Biochemist: The target is a response regulator, possibly just one domain of it: MTTGLDGCRVLVVEDESLVAMLLETMLEDMGCTPVGPIGTVDEALEVIAADPGLDAALLDVNVAGRVVFPVASALAERNVPFLFSTGYGEGGLPDDWRGRPTIQKPFTEATVREALQKTLGISLA

The starting nanobody, numbered sequentially along its chain, is: QVKLEESGGGLVQAGGSLRLSCAASERTSSIKQMAWFRQAPGAEREFVAVIYLRLDVTYYADSVKGRFTISRDNAKVTVYLQMNNLKREDTAVYFCAVAREYVVEFPPEFASYWGQGTQVTVSS

Structure prediction before any mutation:
Amino acid sequence: MTTGLDGCRVLVVEDESLVAMLLETMLEDMGCTPVGPIGTVDEALEVIAADPGLDAALLDVNVAGRVVFPVASALAERNVPFLFSTGYGEGGLPDDWRGRPTIQKPFTEATVREALQKTLGISLA
Amino acid sequence: QVKLEESGGGLVQAGGSLRLSCAASERTSSIKQMAWFRQAPGAEREFVAVIYLRLDVTYYADSVKGRFTISRDNAKVTVYLQMNNLKREDTAVYFCAVAREYVVEFPPEFASYWGQGTQVTVSS
């Protein structure tokens, strides 16, 4: 079964190295090309500025003690779709970002795949 | 259905070592990770160690880091837990668990199969 994701370049912003490695592996298994993983807001902004070929992004809401929303703003300005990853028990997103696709830890490969498909507007039978 | 068979538990003096084994009934590509959990009397089941089989990467709870080592047999889906410098606090029933998908932050409810458990008792 095709996922519709083959060749998609997905920026991963996540500071916890095990989580980041698992996300990279999950994306590769889906046929995606992971960009990163990137562990800080500042580095993520540099990558967005330098890489015109991003198809999507997966953003952990809290990255190295900072909220990720400046990264979300930069992606929105470039019309790059994205989803958020949140920790257990975290509150909802600010009004500006409410309604964006979001996954909550703990999650599986299937969770990530379905959220990416939704983020990219992919519908499969 | 995968059956998990644990062995190697027993009684050991503090400072000693034990090696636990967990054998899956068959090798299958659908098993993505194998882990050890433990449960002391009156406590919740807690994570000990995990190995991500395709990645050959390990991760440990802080309480056992540096003392325990998870490893595997390349020929079978069999994992081991080498437990060194055992302490009274390590006394528990140790359970093997598998997951069929990669799971970020592996809580017990995401395990696909559990072993029966093997008792480890550390005496002072």

Structural biologist: Every structure and outcome here is computed, so the verdicts reflect predictions and not measured affinities.

Biochemist: The first design combines Y52W in CDR2 with F110Y in CDR3. What happens?

Structural biologist: The binder's Y52 rests on the target's L18 and L22, and its F110 on the target's P106 and T108. The pair is predicted to be very harmful, and no reliable binding pose emerges. Both substitutions add bulk, which may crowd the interface, but neither can be blamed individually.

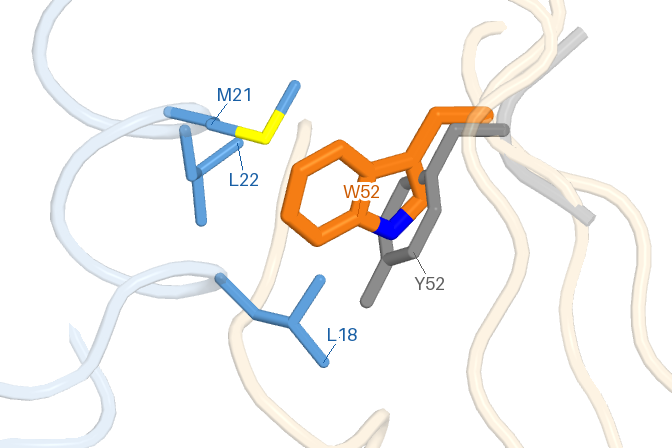
Y52W is shown near the target's L18, M21 and L22, with the old side chain gray, the new one orange and target residues blue. Throughout, dashed lines are the polar contacts of just the one model drawn; a bond that most other predictions lack is treated as absent in the text.

Biochemist: What about V104Y in CDR3?

Structural biologist: V104 nestles among the target's V19, L22, K105 and F107, and forms a backbone hydrogen bond with F107. The design scores below the start. Its pose is uncertain, though a tyrosine ring is plausibly too large for this space.

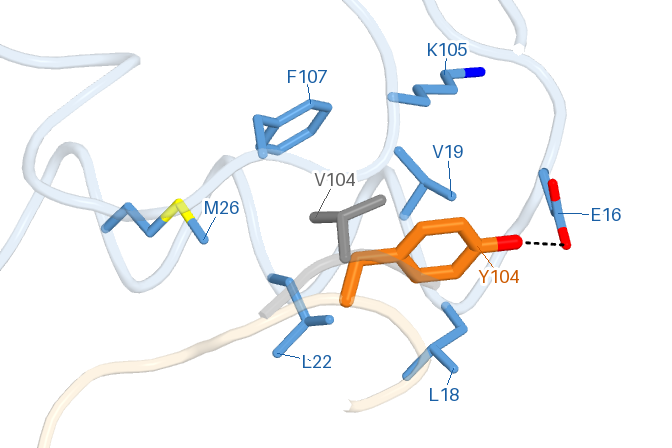
V104Y is shown with target residues including V19, L22, K105 and F107.

Biochemist: And E105Q, one residue along?

Structural biologist: The binder's E105 lies against the target's K105 and P106, close to the like charge of its E16. The substitution is predicted to be harmless, with no real gain, so the start remains the working design. Glutamine keeps the packing and removes the repulsion, but perhaps also gives up some attraction to the lysine.

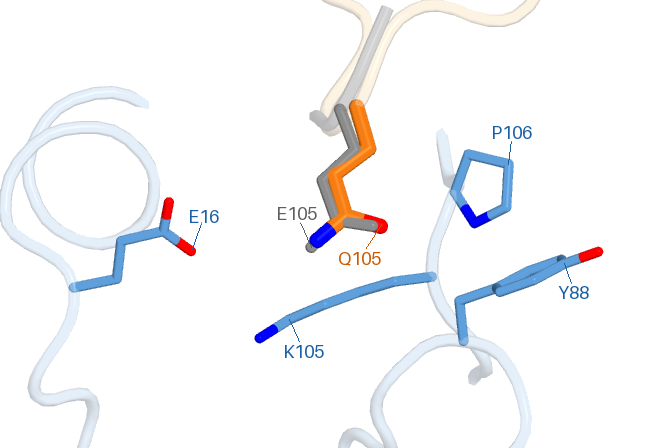
E105Q is shown beside the target's E16, Y88, K105 and P106.

Biochemist: How does Y52E do together with V57S?

Structural biologist: In CDR2, Y52 covers the target's L18 and L22, while V57 touches its M21. Predicted affinity is lower, and the binder cannot be placed with confidence. Charged or polar groups probably suit this greasy helix face poorly, although the two effects cannot be separated.

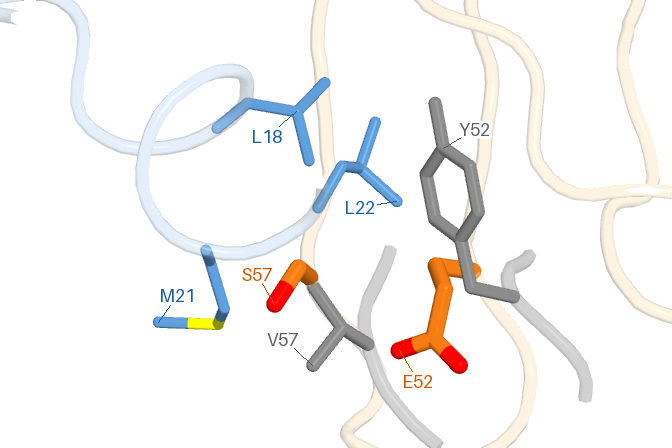
Y52E and V57S are shown with the target's L18, M21 and L22.

Biochemist: Suppose the only substitution is Y52M?

Structural biologist: That puts a flexible hydrophobic chain where the ring meets the two target leucines. The design is predicted to bind more weakly. There is no trustworthy pose to inspect, but the result suggests that hydrophobicity alone cannot replace tyrosine's shape.

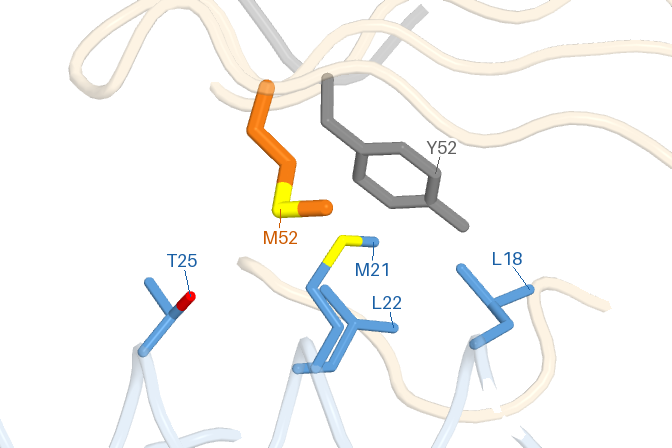
Y52M is shown with the target's L18, M21, L22 and T25.

Biochemist: What comes of V103T with S112D, both in CDR3?

Structural biologist: V103 only grazes the target's L22, F107 and T108, and S112 makes no consistent contact. This design scores far above the start and becomes the working design. T103 packs against the target's T108, while D112 still has no steady partner.

Elsewhere, the binder's K32 gains a salt bridge to the target's D29, and F110 reaches the target's F107. The binder's E105 no longer lies near the target's E16 or packs against its K105. The loop may settle into a better fit, but neither substitution can take the credit alone.

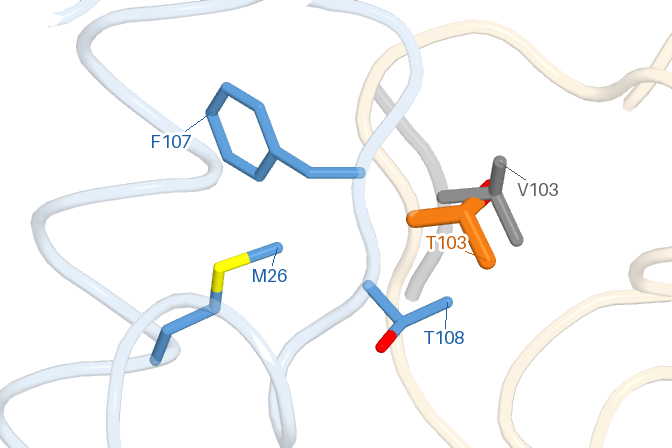
V103T is shown with the target's M26, F107 and T108.

Biochemist: On that background, what does E101Q do?

Structural biologist: E101, in CDR3, touches the target's T108 and hydrogen-bonds to the backbone of its A110. The substitution is predicted to be helpful and is carried forward. Glutamine keeps those contacts and adds hydrogen bonds to the target's T108 and the backbone of its E109. The likely advantage is that an amide both donates and accepts hydrogen bonds, without bringing negative charge near that glutamate.

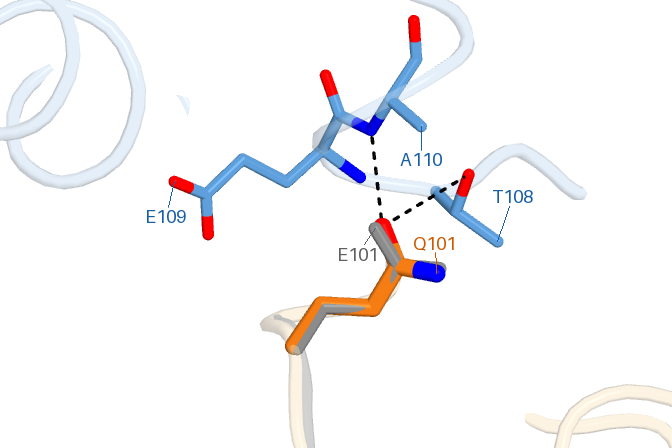
E101Q is shown with the target's T108, E109 and A110.

Biochemist: How about F110I?

Structural biologist: The binder's F110 now lies across the target's P106, F107 and T108. With isoleucine, predicted affinity is much lower. Only the T108 contact survives, and the binder's Q101 loses its hydrogen bonds to the target's T108 and E109. The broad ring seems both to cover this loop and to keep nearby contacts aligned.

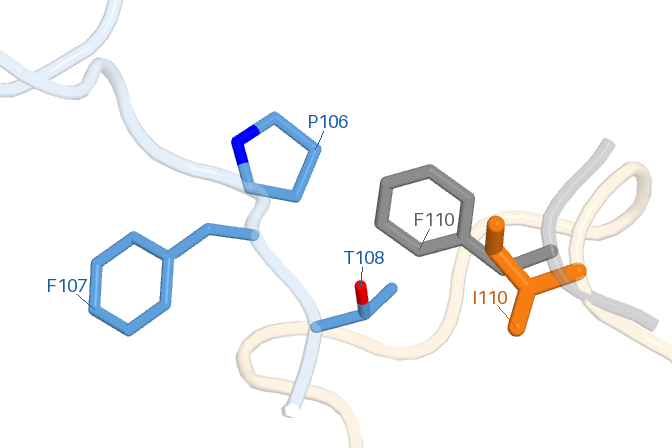
F110I is shown against the target's P106, F107 and T108.

Biochemist: And Q101H?

Structural biologist: Q101 hydrogen-bonds to the target's T108 and to the backbone of its E109 and A110. Histidine scores below the working design. It merely brushes the target's E109, and the binder's K32 loses its salt bridge to D29. A rigid ring probably cannot present its polar atoms where glutamine's flexible chain does.

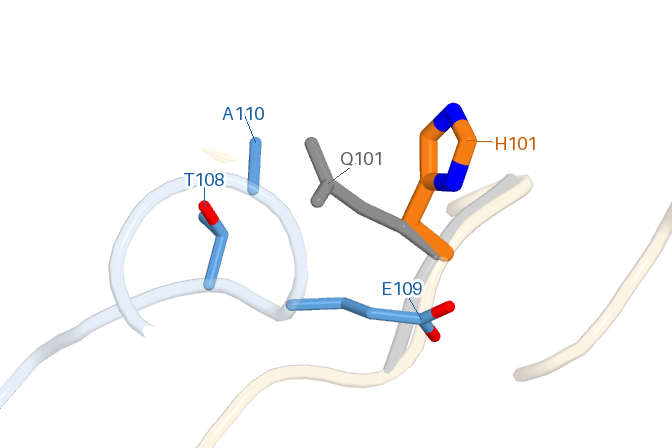
Q101H is shown with the target's T108, E109 and A110.

Biochemist: Back in CDR2, what does V57A change?

Structural biologist: V57 leans on the target's M21. Predicted affinity is about the same, and the working design keeps valine. Alanine makes only faint contact with the target's L18 and M21, so the valine's packing appears to contribute little.

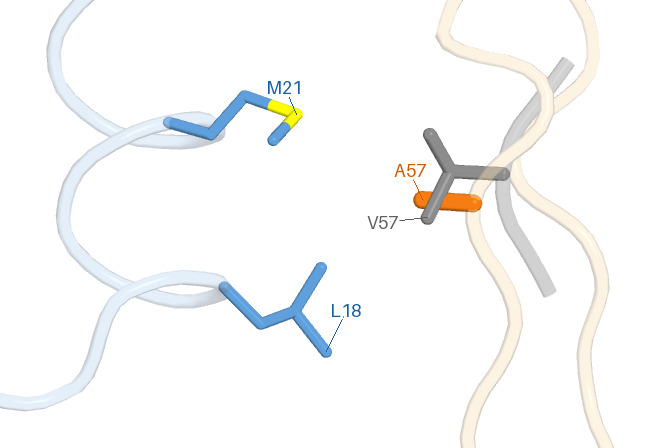
V57A is shown near the target's L18 and M21.

Biochemist: What is the prediction for Y102P?

Structural biologist: Y102, in CDR3, packs against the target's L22, T25 and M26, and its backbone hydrogen-bonds with the target's E109. Proline is predicted to be very harmful, and no dependable pose is found. It removes the ring, lacks a backbone NH and constrains the loop, any of which could account for the loss.

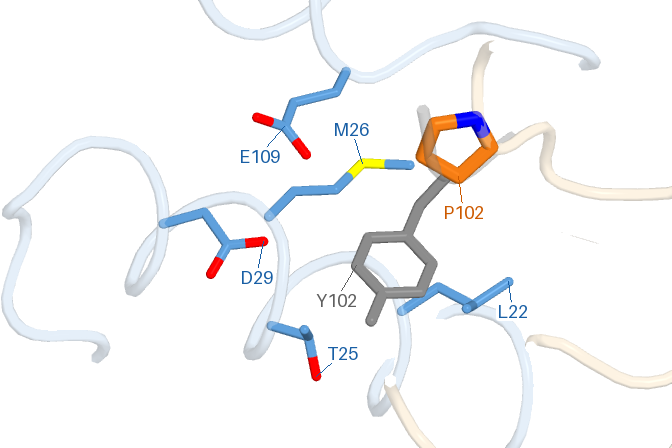
Y102P is shown with the target's L22, T25, M26, D29 and E109.

Biochemist: How does Y52L fare?

Structural biologist: The tyrosine still spans the target's L18 and L22. With leucine, the design is predicted to bind much more weakly, and only the L22 contact remains. Taken with methionine, this suggests the site needs a flat ring with enough reach for both leucines. Tryptophan, never tried alone, leaves open whether a larger ring could serve.

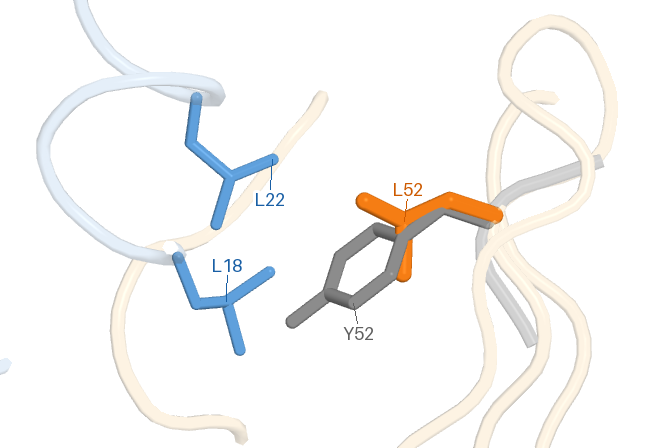
Y52L is shown with the target's L18 and L22.

Biochemist: What about T103N?

Structural biologist: In the working design, T103 only lightly touches the target's L22, M26, F107 and T108. Asparagine scores far below it. The new side chain does pack against T108, so the contacts do not explain the drop. Threonine and the original valine both branch next to the backbone, which may help shape CDR3.

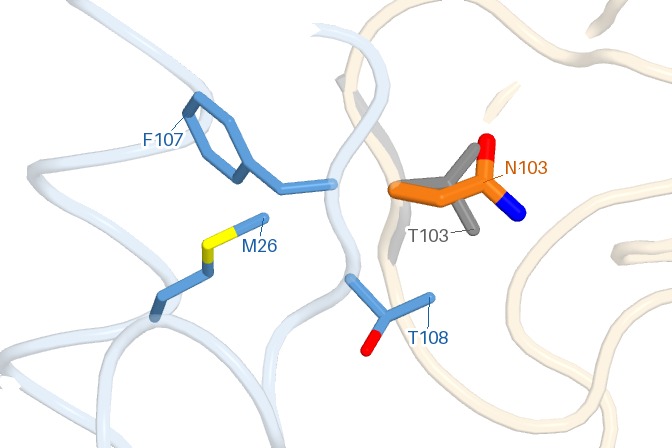
T103N is shown with the target's M26, F107 and T108.

Biochemist: And L55Q in CDR2?

Structural biologist: L55 sits against the target's M21. The substitution is predicted to be harmless but no improvement, and leucine stays. Glutamine keeps that packing and adds a hydrogen bond to the target's T25, while the binder's K32 loses its salt bridge to D29. The gain and loss may cancel.

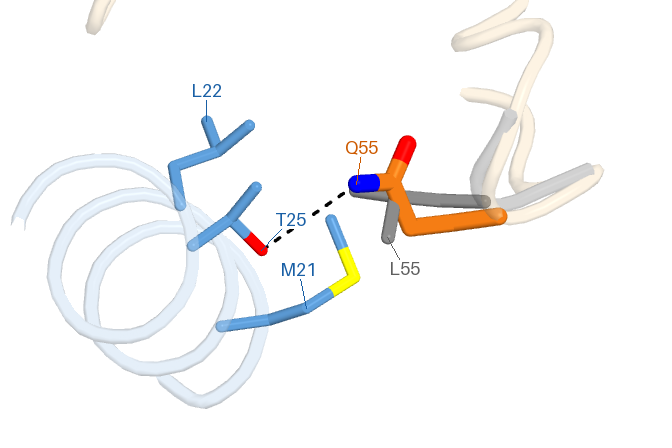
L55Q is shown with the target's M21, L22 and T25.

Biochemist: What happens with E109K in the binder's CDR3?

Structural biologist: This glutamate has no stable contact with the target. The design is predicted to bind more tightly and becomes the working design. Lysine finds no steady partner either, so direct contacts offer no explanation. The target is acidic overall, and longer-range attraction is one possibility.

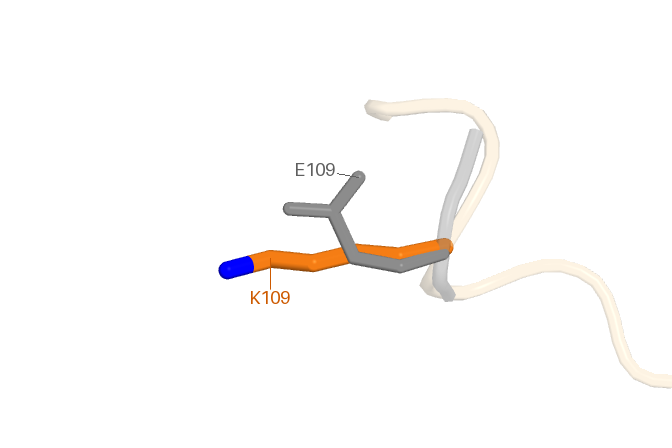
The binder's E109K is shown, with no target residue close enough to be drawn.

Biochemist: And V104Q?

Structural biologist: V104 still sits among the target's V19, L22, K105 and F107. Predicted affinity is far lower with glutamine. It keeps the backbone hydrogen bond to F107 but trades L22 for P106. The binder's Y52, Y102 and F110 also lose contact with the target's L18, L22 and F107, respectively. As with tyrosine, a larger, more polar side chain seems to fit badly, here apparently prying its neighbors loose.

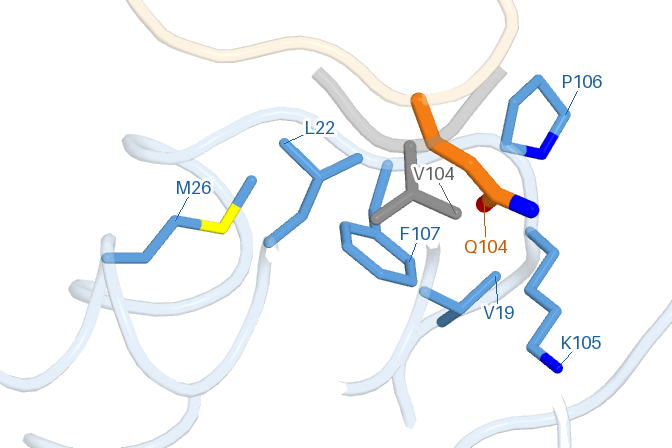
V104Q is shown with the target's V19, L22, M26, K105, P106 and F107.

Biochemist: Which design is best overall?

Structural biologist: The one carrying E101Q, V103T, E109K and S112D, which scores far above the start and has a confidently predicted interface: QVKLEESGGGLVQAGGSLRLSCAASERTSSIKQMAWFRQAPGAEREFVAVIYLRLDVTYYADSVKGRFTISRDNAKVTVYLQMNNLKREDTAVYFCAVARQYTVEFPPKFADYWGQGTQVTVSS

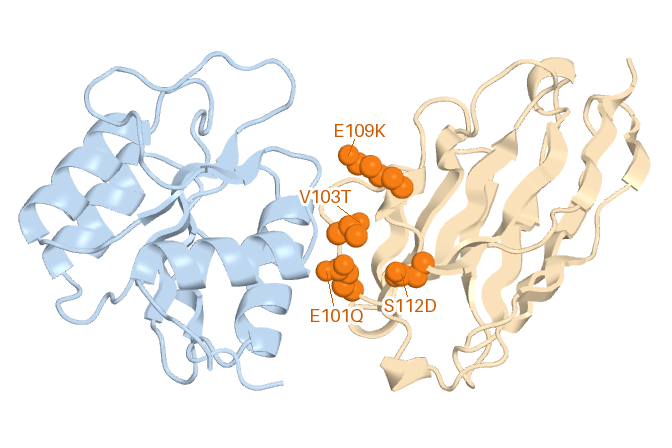
The final complex is shown with the target pale blue, the binder pale orange and the side chains that differ from the start as orange spheres.

Biochemist: So what does this target want from a binder?

Structural biologist: The predictions favor covering two neighboring target surfaces, the hydrophobic helix face from L18 to M26 and the loop from K105 to T108. On the binder, that means tyrosines at 52 and 102 against the helix, phenylalanine at 110 over the loop, and a compact valine at 104 between them. The backbones of 102 and 104 supply hydrogen bonds.

Around that core, they favor a neutral, flexible amide at 101, with the binder's K32 and R54 pairing with the target's D29. Threonine at 103, which arrives together with aspartate at 112, and lysine at 109 also belong to the favored design, for less certain reasons. Binder positions 55, 57 and 105 tolerate the single substitutions tried.

The changes to avoid are aliphatic replacements for the rings at 52 and 110, larger or polar side chains at 104, histidine at 101, proline at 102 and asparagine at 103.